Antibody variants against a glutaredoxin domain-containing protein

The target, a glutaredoxin domain-containing protein: MATKIVIYTGNSCPKCKRAKEMLKNCPVEVDIEELNVDEVPMHRQVLTKVYESNTLPTFIIGGNVYRGFDENIGKIMEVLGL

The starting antibody Fv, numbered sequentially along each chain: VH: QVQLQESGPGLVKPSETLSLTCTVSGGSVISKRYFWGWIRQPPGKGLEWIGSIFVAEDTFYNPSLKSRVTISVDTSKNQFSLKMNSMTAADTAVYYCARLNAPIYDKENYHYYISFDYWGQGTLVTVSS VL: QSALTQPPSVSGAPGQRVAISCTGSSANFGANSYFHWYQQLPRTAPKLLIYGTKLRSSGVPDRFSGSQSGTSASLVITGLQPEDEADYFCQSYDKSLGAPVFGTGTKVTVL

Modelled complex:
């Protein structure tokens, strides 16, 4: 029943930390899969070549791609039913 | 389904360059769903990842081998290849090509992982004078 | 050097249960790591058996199962059969090395 959220992150990413904290404290139950592009270089190539994103964080929710946290917080909340 | 087949010489002299080719059938070597990799196994020993290539362009190499390894793609023949310079007796092994799942989200599965789902039959490469 | 350690061998009689451990360090692996298992029959290529720690590859019987606790993964074979005699390798992604790494391998012997 938890909504699956895939989040691409990096090691030096304050926006990624904020995004994770906000989702962790979200009143809706979420299942977060974190894909760190600095720990696993293959994640970076998937992010840039498959999801066409150069932005961290980038979210995959319900088959949709959200590039950037601040830019998409309203849409993300709407998908979560908030 | 997808099949992989290694080809190349079985004997290489010390200090020379190994050149192997993997022919892919039943799938595309430039698919964005897969990485294409090389793995070796010395006789009676374990498995060592050598490197991988993605969309004919992005290469990833084992740090211990990186200085002497090149992986490339020939899209017209649907093949990918391994070149390894400066071979020594320690490089004697069975060499496998293999397909790796790209780690992407699939709604029916959590995540396709960095795992090797299809392998070639392997080719023994002996380094001997 | 492999950062994933397996016992060199395990054995069991037909019908019995055997378990193979795969232990990684917390520096290179975590509870979020995924472990995969390969079966290598004599003189053949490895074959993907378990992926994503617990998911069976197509055609793999349900007597094969995988699990994880911390940085240690386990492959369990129940109802052991003579055809299960093979080498078994775990594999994960070593975050410190930045590469896929294979375990040291376990020979399963059916008595």
């Amino acid at each position: 029943m938890a909504t699956k959220i895939v989040i691409y992150t990096g090691n030096s990413c304050p926006k990624c930390k904020r995004a994770k904290e906000m989702l962790k404290n979200c009143p809706v139950e979420v299942d977060i899969e974190e894909l760190n592009v600095d720990e696993v270089p293959m994640h970076r190539q998937v992010l840039t070549k498959v999801y066409e994103s150069n932005t961290l964080p980038t979210f995959i929710i319900g088959g949709n791609v959200y590039r950037g946290f601040d830019e998409n917080i309203g849409k993300i909340m709407e998908v979560l039913g908030l | 389904q997808v099949q992989l087949q290694e080809s190349g010489p079985g004997l290489v002299k010390p200090s020379e360059t190994l050149s192997l080719t993997c022919t892919v059938s039943g799938g595309s070597v430039i698919s964005k769903r897969y990485f294409w990799g090389w793995i070796r196994q010395p006789p009676g020993k374990g498995l060592e990842w050598i490197g991988s290539i993605f969309v004919a362009e992005d290469t990833f190499y084992n740090p211990s081998l990186k200085s002497r390894v090149t992986i490339s793609v020939d899209t017209s023949k649907n093949q990918f290849s391994l070149k390894m310079n400066s071979m020594t007796a320690a490089d004697t092994a069975v060499y496998y090509c293999a397909r790796l799942n790209a780690p992407i989200y699939d709604k029916e599965n959590y995540h396709y992982y960095i795992s090797f789902d299809y392998w070639g039959q392997g080719t023994l490469v002996t380094v001997s004078s | 050097q492999s950062a994933l350690t397996q016992p060199p061998s395990v054995s069991g009689a037909p019908g019995q249960r055997v378990a193979i451990s795969c232990t990684g360090s917390s520096a290179n692996f975590g509870a979020n790591s995924y472990f995969h298992w390969y079966q290598q029959l004599p003189r053949t290529a490895p074959k993907l058996l378990i992926y994503g720690t617990k998911l069976r590859s197509s055609g793999v019987p349900d007597r094969f199962s995988g699990s994880q606790s911390g940085t240690s993964a386990s492959l369990v074979i129940t109802g052991l059969q003579p055809e299960d005699e093979a080498d078994y390798f775990c594999q994960s992604y070593d975050k410190s090395l930045g590469a896929p790494v294979f375990g040291t391998g376990t020979k399963v012997t059916v008595l």

All structures and binding outcomes here were predicted by computer, not measured.

1. The first variant combined heavy F60Y, in CDR-H2, with heavy K107T, in CDR-H3. Phe60 had rested against Pro41, Met42 and Gln45 on a target helix, while Lys107 only grazed the target's Gly62 and Gly63. Computed binding went down sharply, and the starting design remained the incumbent. Tyr60 kept Pro41 and Gln45 but lost Met42, and Thr107 made no lasting contact. The added hydroxyl may have displaced the ring from the methionine, although the two mutations could not be judged separately.

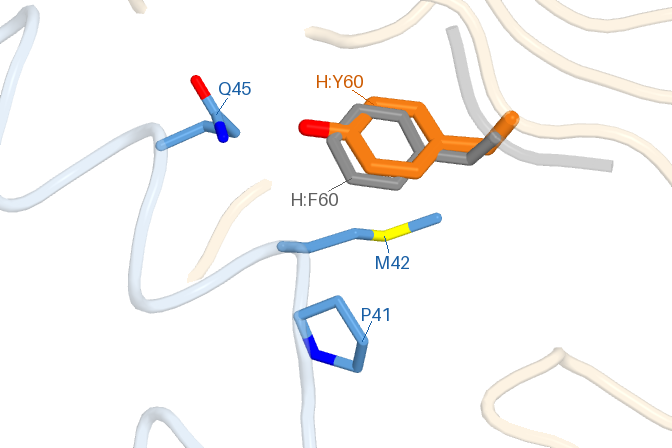
Heavy F60Y beside target Pro41, Met42 and Gln45, with the old side chain gray, the new one orange and the target's residues blue. Only one of the repeated predictions is pictured each time, with dashes for its possible hydrogen bonds; the discussion ignores those that don't recur across predictions.

2. Heavy F60Y appeared again, now with heavy V29I and Y105F. Val29, in CDR-H1, had no steady hold on the target. Tyr105, in CDR-H3, lay against the target's strand residues Val6 and Ile60 and hydrogen-bonded through its backbone to target Tyr51. The result was another large fall in computed binding. Ile29 stayed clear of the target, Phe105 kept the old contacts and added Leu35, and Tyr60 touched only Gln45. Being common to both setbacks, Tyr60 was the natural suspect, but it had not been tested alone.

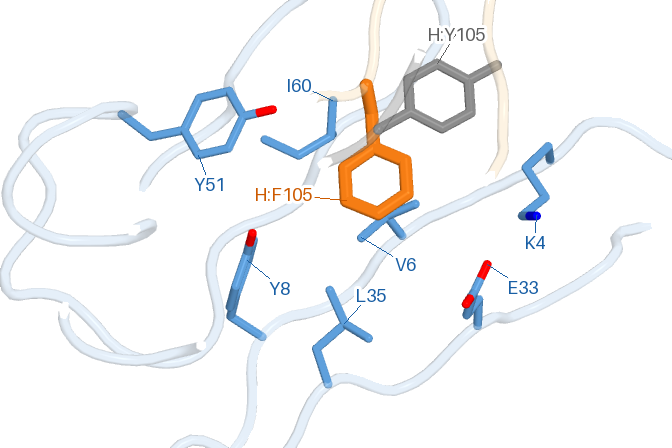
Heavy Y105F among target Lys4, Val6, Tyr8, Glu33, Leu35, Tyr51 and Ile60.

3. Heavy F54Y added a hydroxyl to a CDR-H2 ring that lay against the target's Gln45 and Lys49. Computed binding hardly moved, so the incumbent stayed. Tyr54 touched the same residues, which suggested that the ring did the work and that the hydroxyl found room but no useful partner.

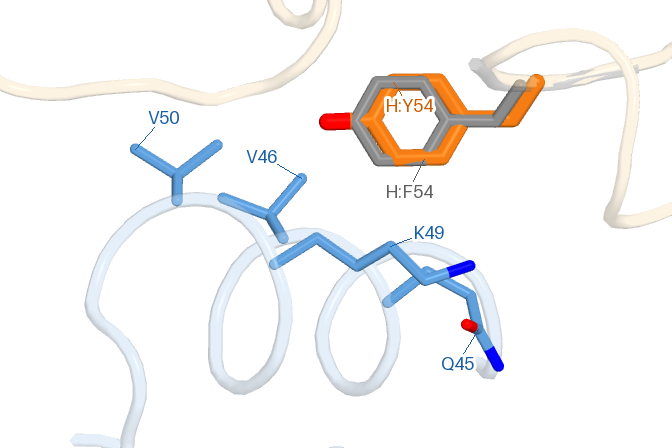
Heavy F54Y with target Gln45, Val46, Lys49 and Val50.

4. Heavy K32W replaced a CDR-H1 lysine that donated a hydrogen bond to the backbone of target Lys49. Down went computed binding, by a wide margin. The hydrogen bond was gone, and Trp32 settled on target Val50, which heavy Ile104 no longer touched. The bulky ring had probably given up a well-placed polar contact only to compete with its own CDR-H3 for hydrophobic surface.

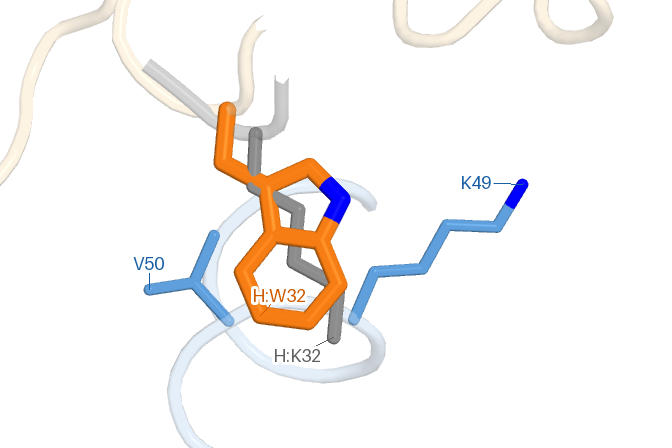
Heavy K32W next to target Lys49 and Val50.

5. Heavy Y105W enlarged the ring that sat on target Val6 and Ile60. This left computed binding about level, and the mutation was not kept. Trp105 preserved the backbone hydrogen bond to Tyr51 and the contact with Ile60, but traded Val6 for Lys4, Gly62 and Gly63. The site seemed to accept a larger aromatic group by shifting it, with no net benefit.

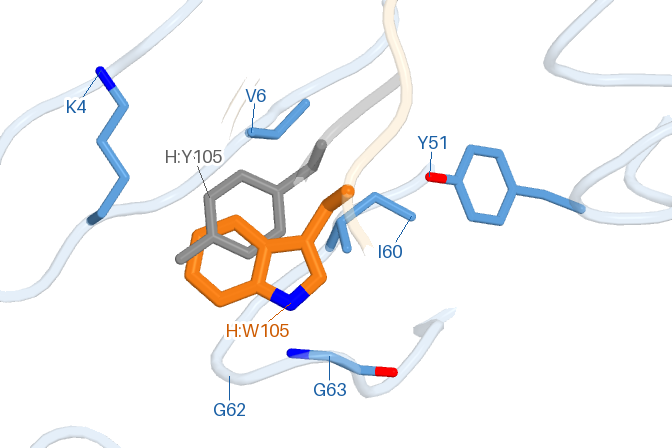
Heavy Y105W with target Lys4, Val6, Tyr51, Ile60, Gly62 and Gly63.

6. Two tyrosines became leucines in heavy Y110L and light Y34L. Heavy Tyr110, in CDR-H3, had brushed target Lys4, while light Tyr34, in CDR-L1, had both leaned on and hydrogen-bonded to target Glu33. Computed binding went down, and the pair was dropped. Leu110 made firmer contact with Lys4, but Leu34 lost hold of the target. Leucine offers a carboxylate no hydrogen bond, which may have contributed, though either mutation could have been responsible.

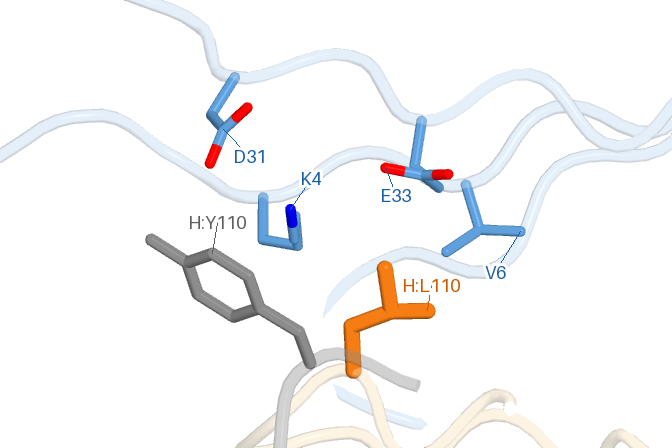
Heavy Y110L near target Lys4, Val6, Asp31 and Glu33.

7. Heavy D58P altered a CDR-H2 aspartate that lay against target Gln45 and formed a salt bridge with target Lys49. A steep drop in computed binding followed. Pro58 only skimmed Gln45, and the salt bridge was lost. The missing negative charge was a likely cause, and proline's restricted backbone may also have strained the loop.

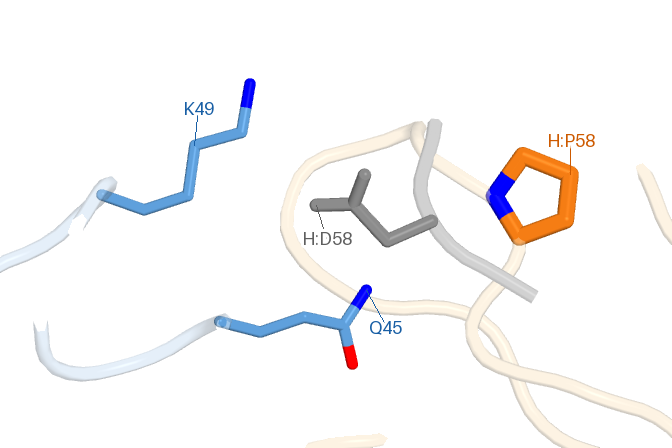
Heavy D58P with target Gln45 and Lys49.

8. Heavy F60N put a small amide in place of the ring that covered target Pro41, Met42 and Gln45. Computed binding went up, and this variant became the incumbent. Asn60 hydrogen-bonded to Gln45, and heavy Phe35 now reached that glutamine too. Amides can both donate and accept hydrogen bonds, so asparagine plausibly suited Gln45 better than a ring did. Tyrosine had also offered a polar group here, but at the far end of a large side chain, where it formed no such bond.

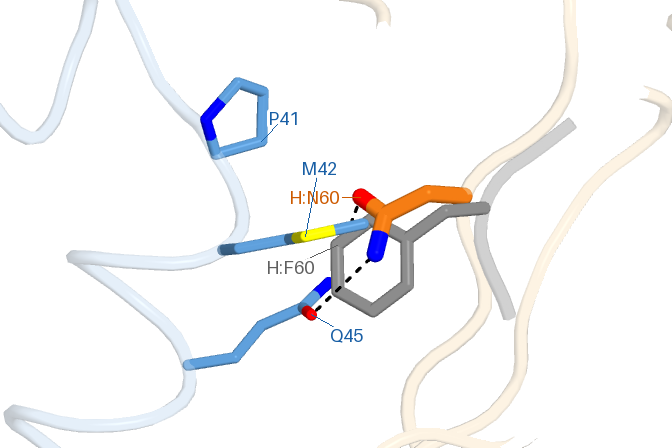
Heavy F60N beside target Pro41, Met42 and Gln45.

9. Onto the Asn60 design came heavy Y105F, light Y34K and light G98K. In this background heavy Tyr105 touched target Lys4 and Val6 and kept its backbone bond to Tyr51. Light Tyr34 hydrogen-bonded to target Glu33, and light Gly98, in CDR-L3, lay just within reach of target Glu39 and Pro41. Computed binding rose again, and all three mutations passed into the new incumbent. Phe105 nestled among Val6, Leu35, Tyr51 and Ile60 with its backbone bond intact. Lys34 formed a salt bridge with Glu33, while Lys98 lay on Pro41 and hydrogen-bonded to the backbone of Asp38. Elsewhere, heavy Tyr110 gained target Lys4 and heavy Tyr112 gained His43, while heavy Pro103 left His43 and heavy Ile114 left Met42. A plain ring in a hydrophobic patch and lysines beside acidic residues both made chemical sense, but the credit belonged to the set.

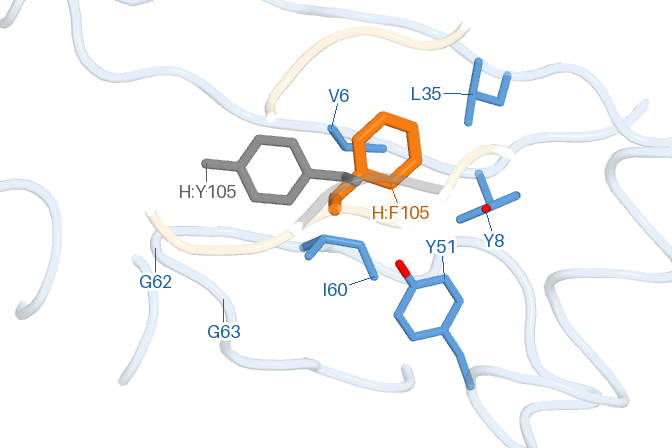
Heavy Y105F among target Val6, Tyr8, Leu35, Tyr51, Ile60, Gly62 and Gly63.

10. Heavy I104V trimmed a carbon from the CDR-H3 residue resting on target Val50. There was no real change in computed binding, and Ile104 was retained. Val104 made only glancing contact with Val50 and Tyr51, so a snug fit here appeared to matter little.

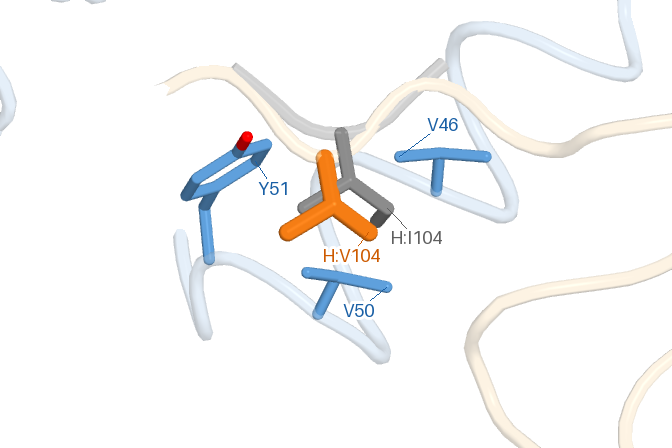
Heavy I104V with target Val46, Val50 and Tyr51.

11. Heavy F54Y returned in the newer background, where Phe54 touched target Gln45, Val46 and Lys49. Once more computed binding held steady, and the incumbent stood. Tyr54 preserved the ring's contacts. The salt bridge from light Lys34 to target Glu33 disappeared without evident cost, a hint that it carried little weight.

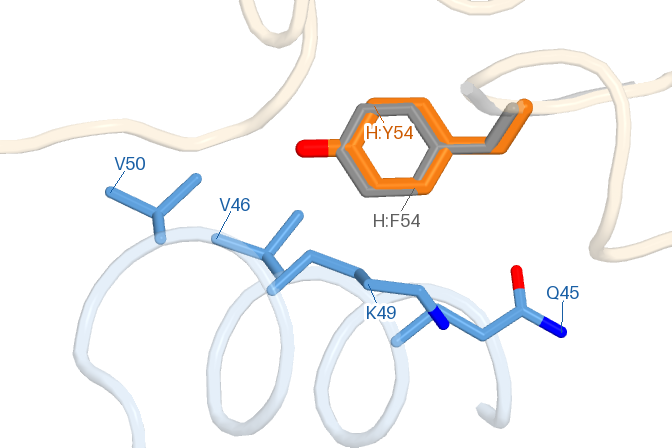
Heavy F54Y against target Gln45, Val46, Lys49 and Val50.

12. Heavy K107Q removed the charge from a residue lying against Gly62 in a target loop. Computed binding stayed much where it was, and so did the incumbent. Gln107 touched the same glycine, so the charge seemed dispensable. Heavy Ile114 regained target Met42, heavy Pro103 lost Val46, and the light Lys34 salt bridge again lapsed.

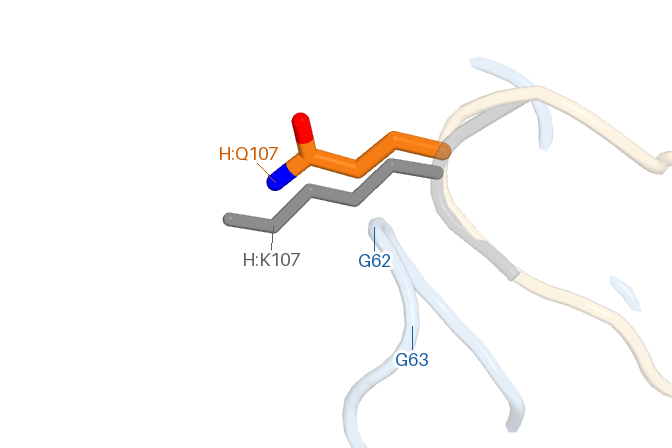
Heavy K107Q beside target Gly62 and Gly63.

13. This variant joined heavy I114L to light K34P and Y93L. Heavy Ile114, in CDR-H3, had grazed target Val40, Met42 and His43, light Lys34 had paired with Glu33, and light Tyr93, in CDR-L3, had rested on Val40. Together they made little difference to computed binding and were not adopted. Leu114 remained marginal, Leu93 still covered Val40, and Pro34 had no steady contact. Heavy Asn60 and light Pro100 picked up Met42, while heavy Tyr112 lost His43. Unless those gains masked a cost, the Glu33 contact was optional, which weakened it as an explanation for variant 6.

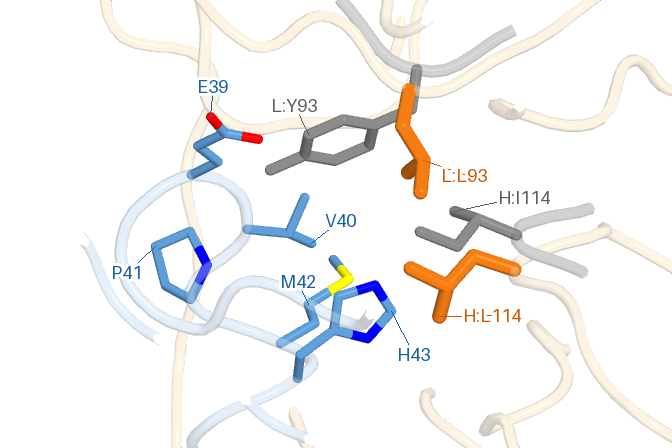
Light Y93L and heavy I114L with target Glu39, Val40, Pro41, Met42 and His43.

14. Heavy F54V, heavy Y112L and light K34S each shortened a side chain. Phe54 had covered target Gln45, Val46 and Lys49, Tyr112 in CDR-H3 had touched Leu35 and His43, and Lys34 had paired with Glu33. Computed binding went down heavily. Val54 scarcely reached Gln45, Leu112 scarcely reached Leu35, and Ser34 lost the target. Heavy Lys32 also lost its hydrogen bond to the Lys49 backbone, and heavy Asp58 its salt bridge. Asp58 instead leaned on Lys49 and bonded through its backbone to Gln45, and heavy Ile114 touched Met42. The ring at 54 may have been supporting the polar contacts around Lys49, though this variant did not isolate it.

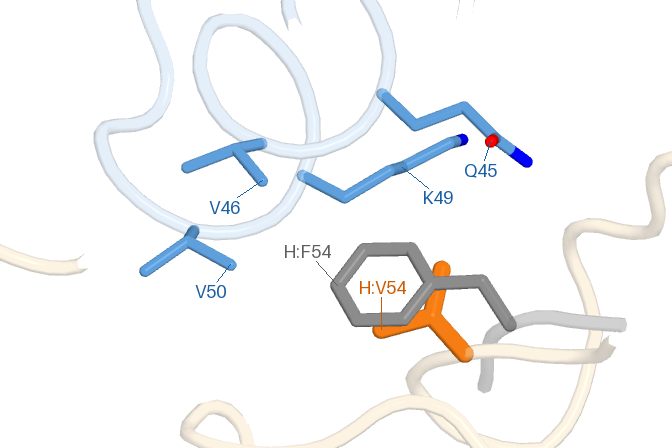
Heavy F54V with target Gln45, Val46, Lys49 and Val50.

15. Heavy Y112P and I114Q both fell in CDR-H3, where Tyr112 lay on target Leu35 and His43 and Ile114 brushed Val40, Met42 and His43. Computed binding went up, making this the incumbent. The new residues' own contacts did not explain the gain, since Pro112 had no steady partner and Gln114 was as marginal as isoleucine. However, heavy Asn60, heavy framework Trp49 and light Pro100 all closed on target Met42, while heavy Pro103 lost Val46. The pair may have reshaped the loop and so reseated the antibody, although variant 13 had gained some of those Met42 contacts without benefit.

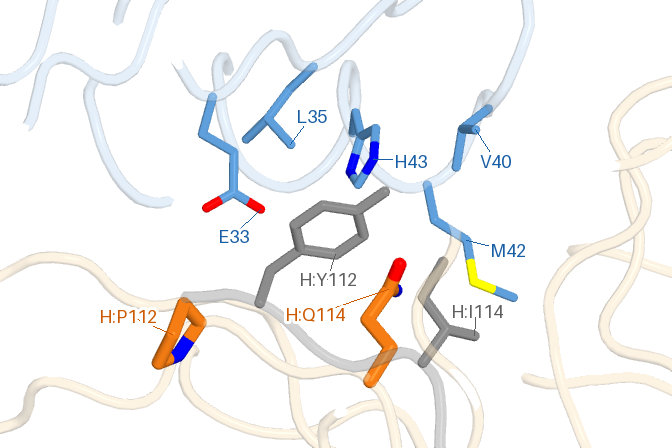
Heavy Y112P and I114Q near target Glu33, Leu35, Val40, Met42 and His43.

That design was the best overall, with a confidently modelled interface and computed binding far above the start. It carried heavy F60N, Y105F, Y112P and I114Q, and light Y34K and G98K.

Its sequence was: VH: QVQLQESGPGLVKPSETLSLTCTVSGGSVISKRYFWGWIRQPPGKGLEWIGSIFVAEDTNYNPSLKSRVTISVDTSKNQFSLKMNSMTAADTAVYYCARLNAPIFDKENYHPYQSFDYWGQGTLVTVSS VL: QSALTQPPSVSGAPGQRVAISCTGSSANFGANSKFHWYQQLPRTAPKLLIYGTKLRSSGVPDRFSGSQSGTSASLVITGLQPEDEADYFCQSYDKSLKAPVFGTGTKVTVL

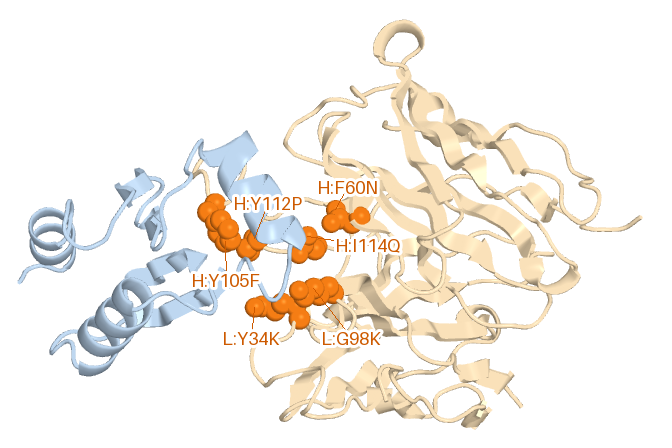
The whole final complex, with the target pale blue, the binder pale orange and the side chains that differ from the start shown as orange spheres.

The predictions favored a binder built around the target helix from Pro41 to Tyr51. Target Lys49 was best met by a hydrogen-bond donor for its backbone at heavy 32, acidic residues at heavy 57 and 58, and an aromatic ring at heavy 54. Target Gln45 suited a small amide at heavy 60, and Met42 was enclosed by largely nonpolar neighbors, including heavy Phe35, Trp49 and Leu100 and light Pro100. The hydrophobic patch of target Val6, Leu35, Tyr51 and Ile60 took an aromatic residue at heavy 105, with phenylalanine in the best design.

At the edges, the predictions favored lysines at light 34 and 98 as part of a set, although the salt bridge to target Glu33 appeared dispensable. Heavy Pro112 and Gln114 were likewise favored as a pair, while heavy 104 and 107 tolerated modest changes. The predictions argued against tryptophan at heavy 32 and proline at heavy 58 and, less certainly because other mutations came with them, against tyrosine at heavy 60 and valine at heavy 54. Above all, they favored keeping the polar contacts around target Lys49, since every variant that broke one suffered a large fall in computed binding.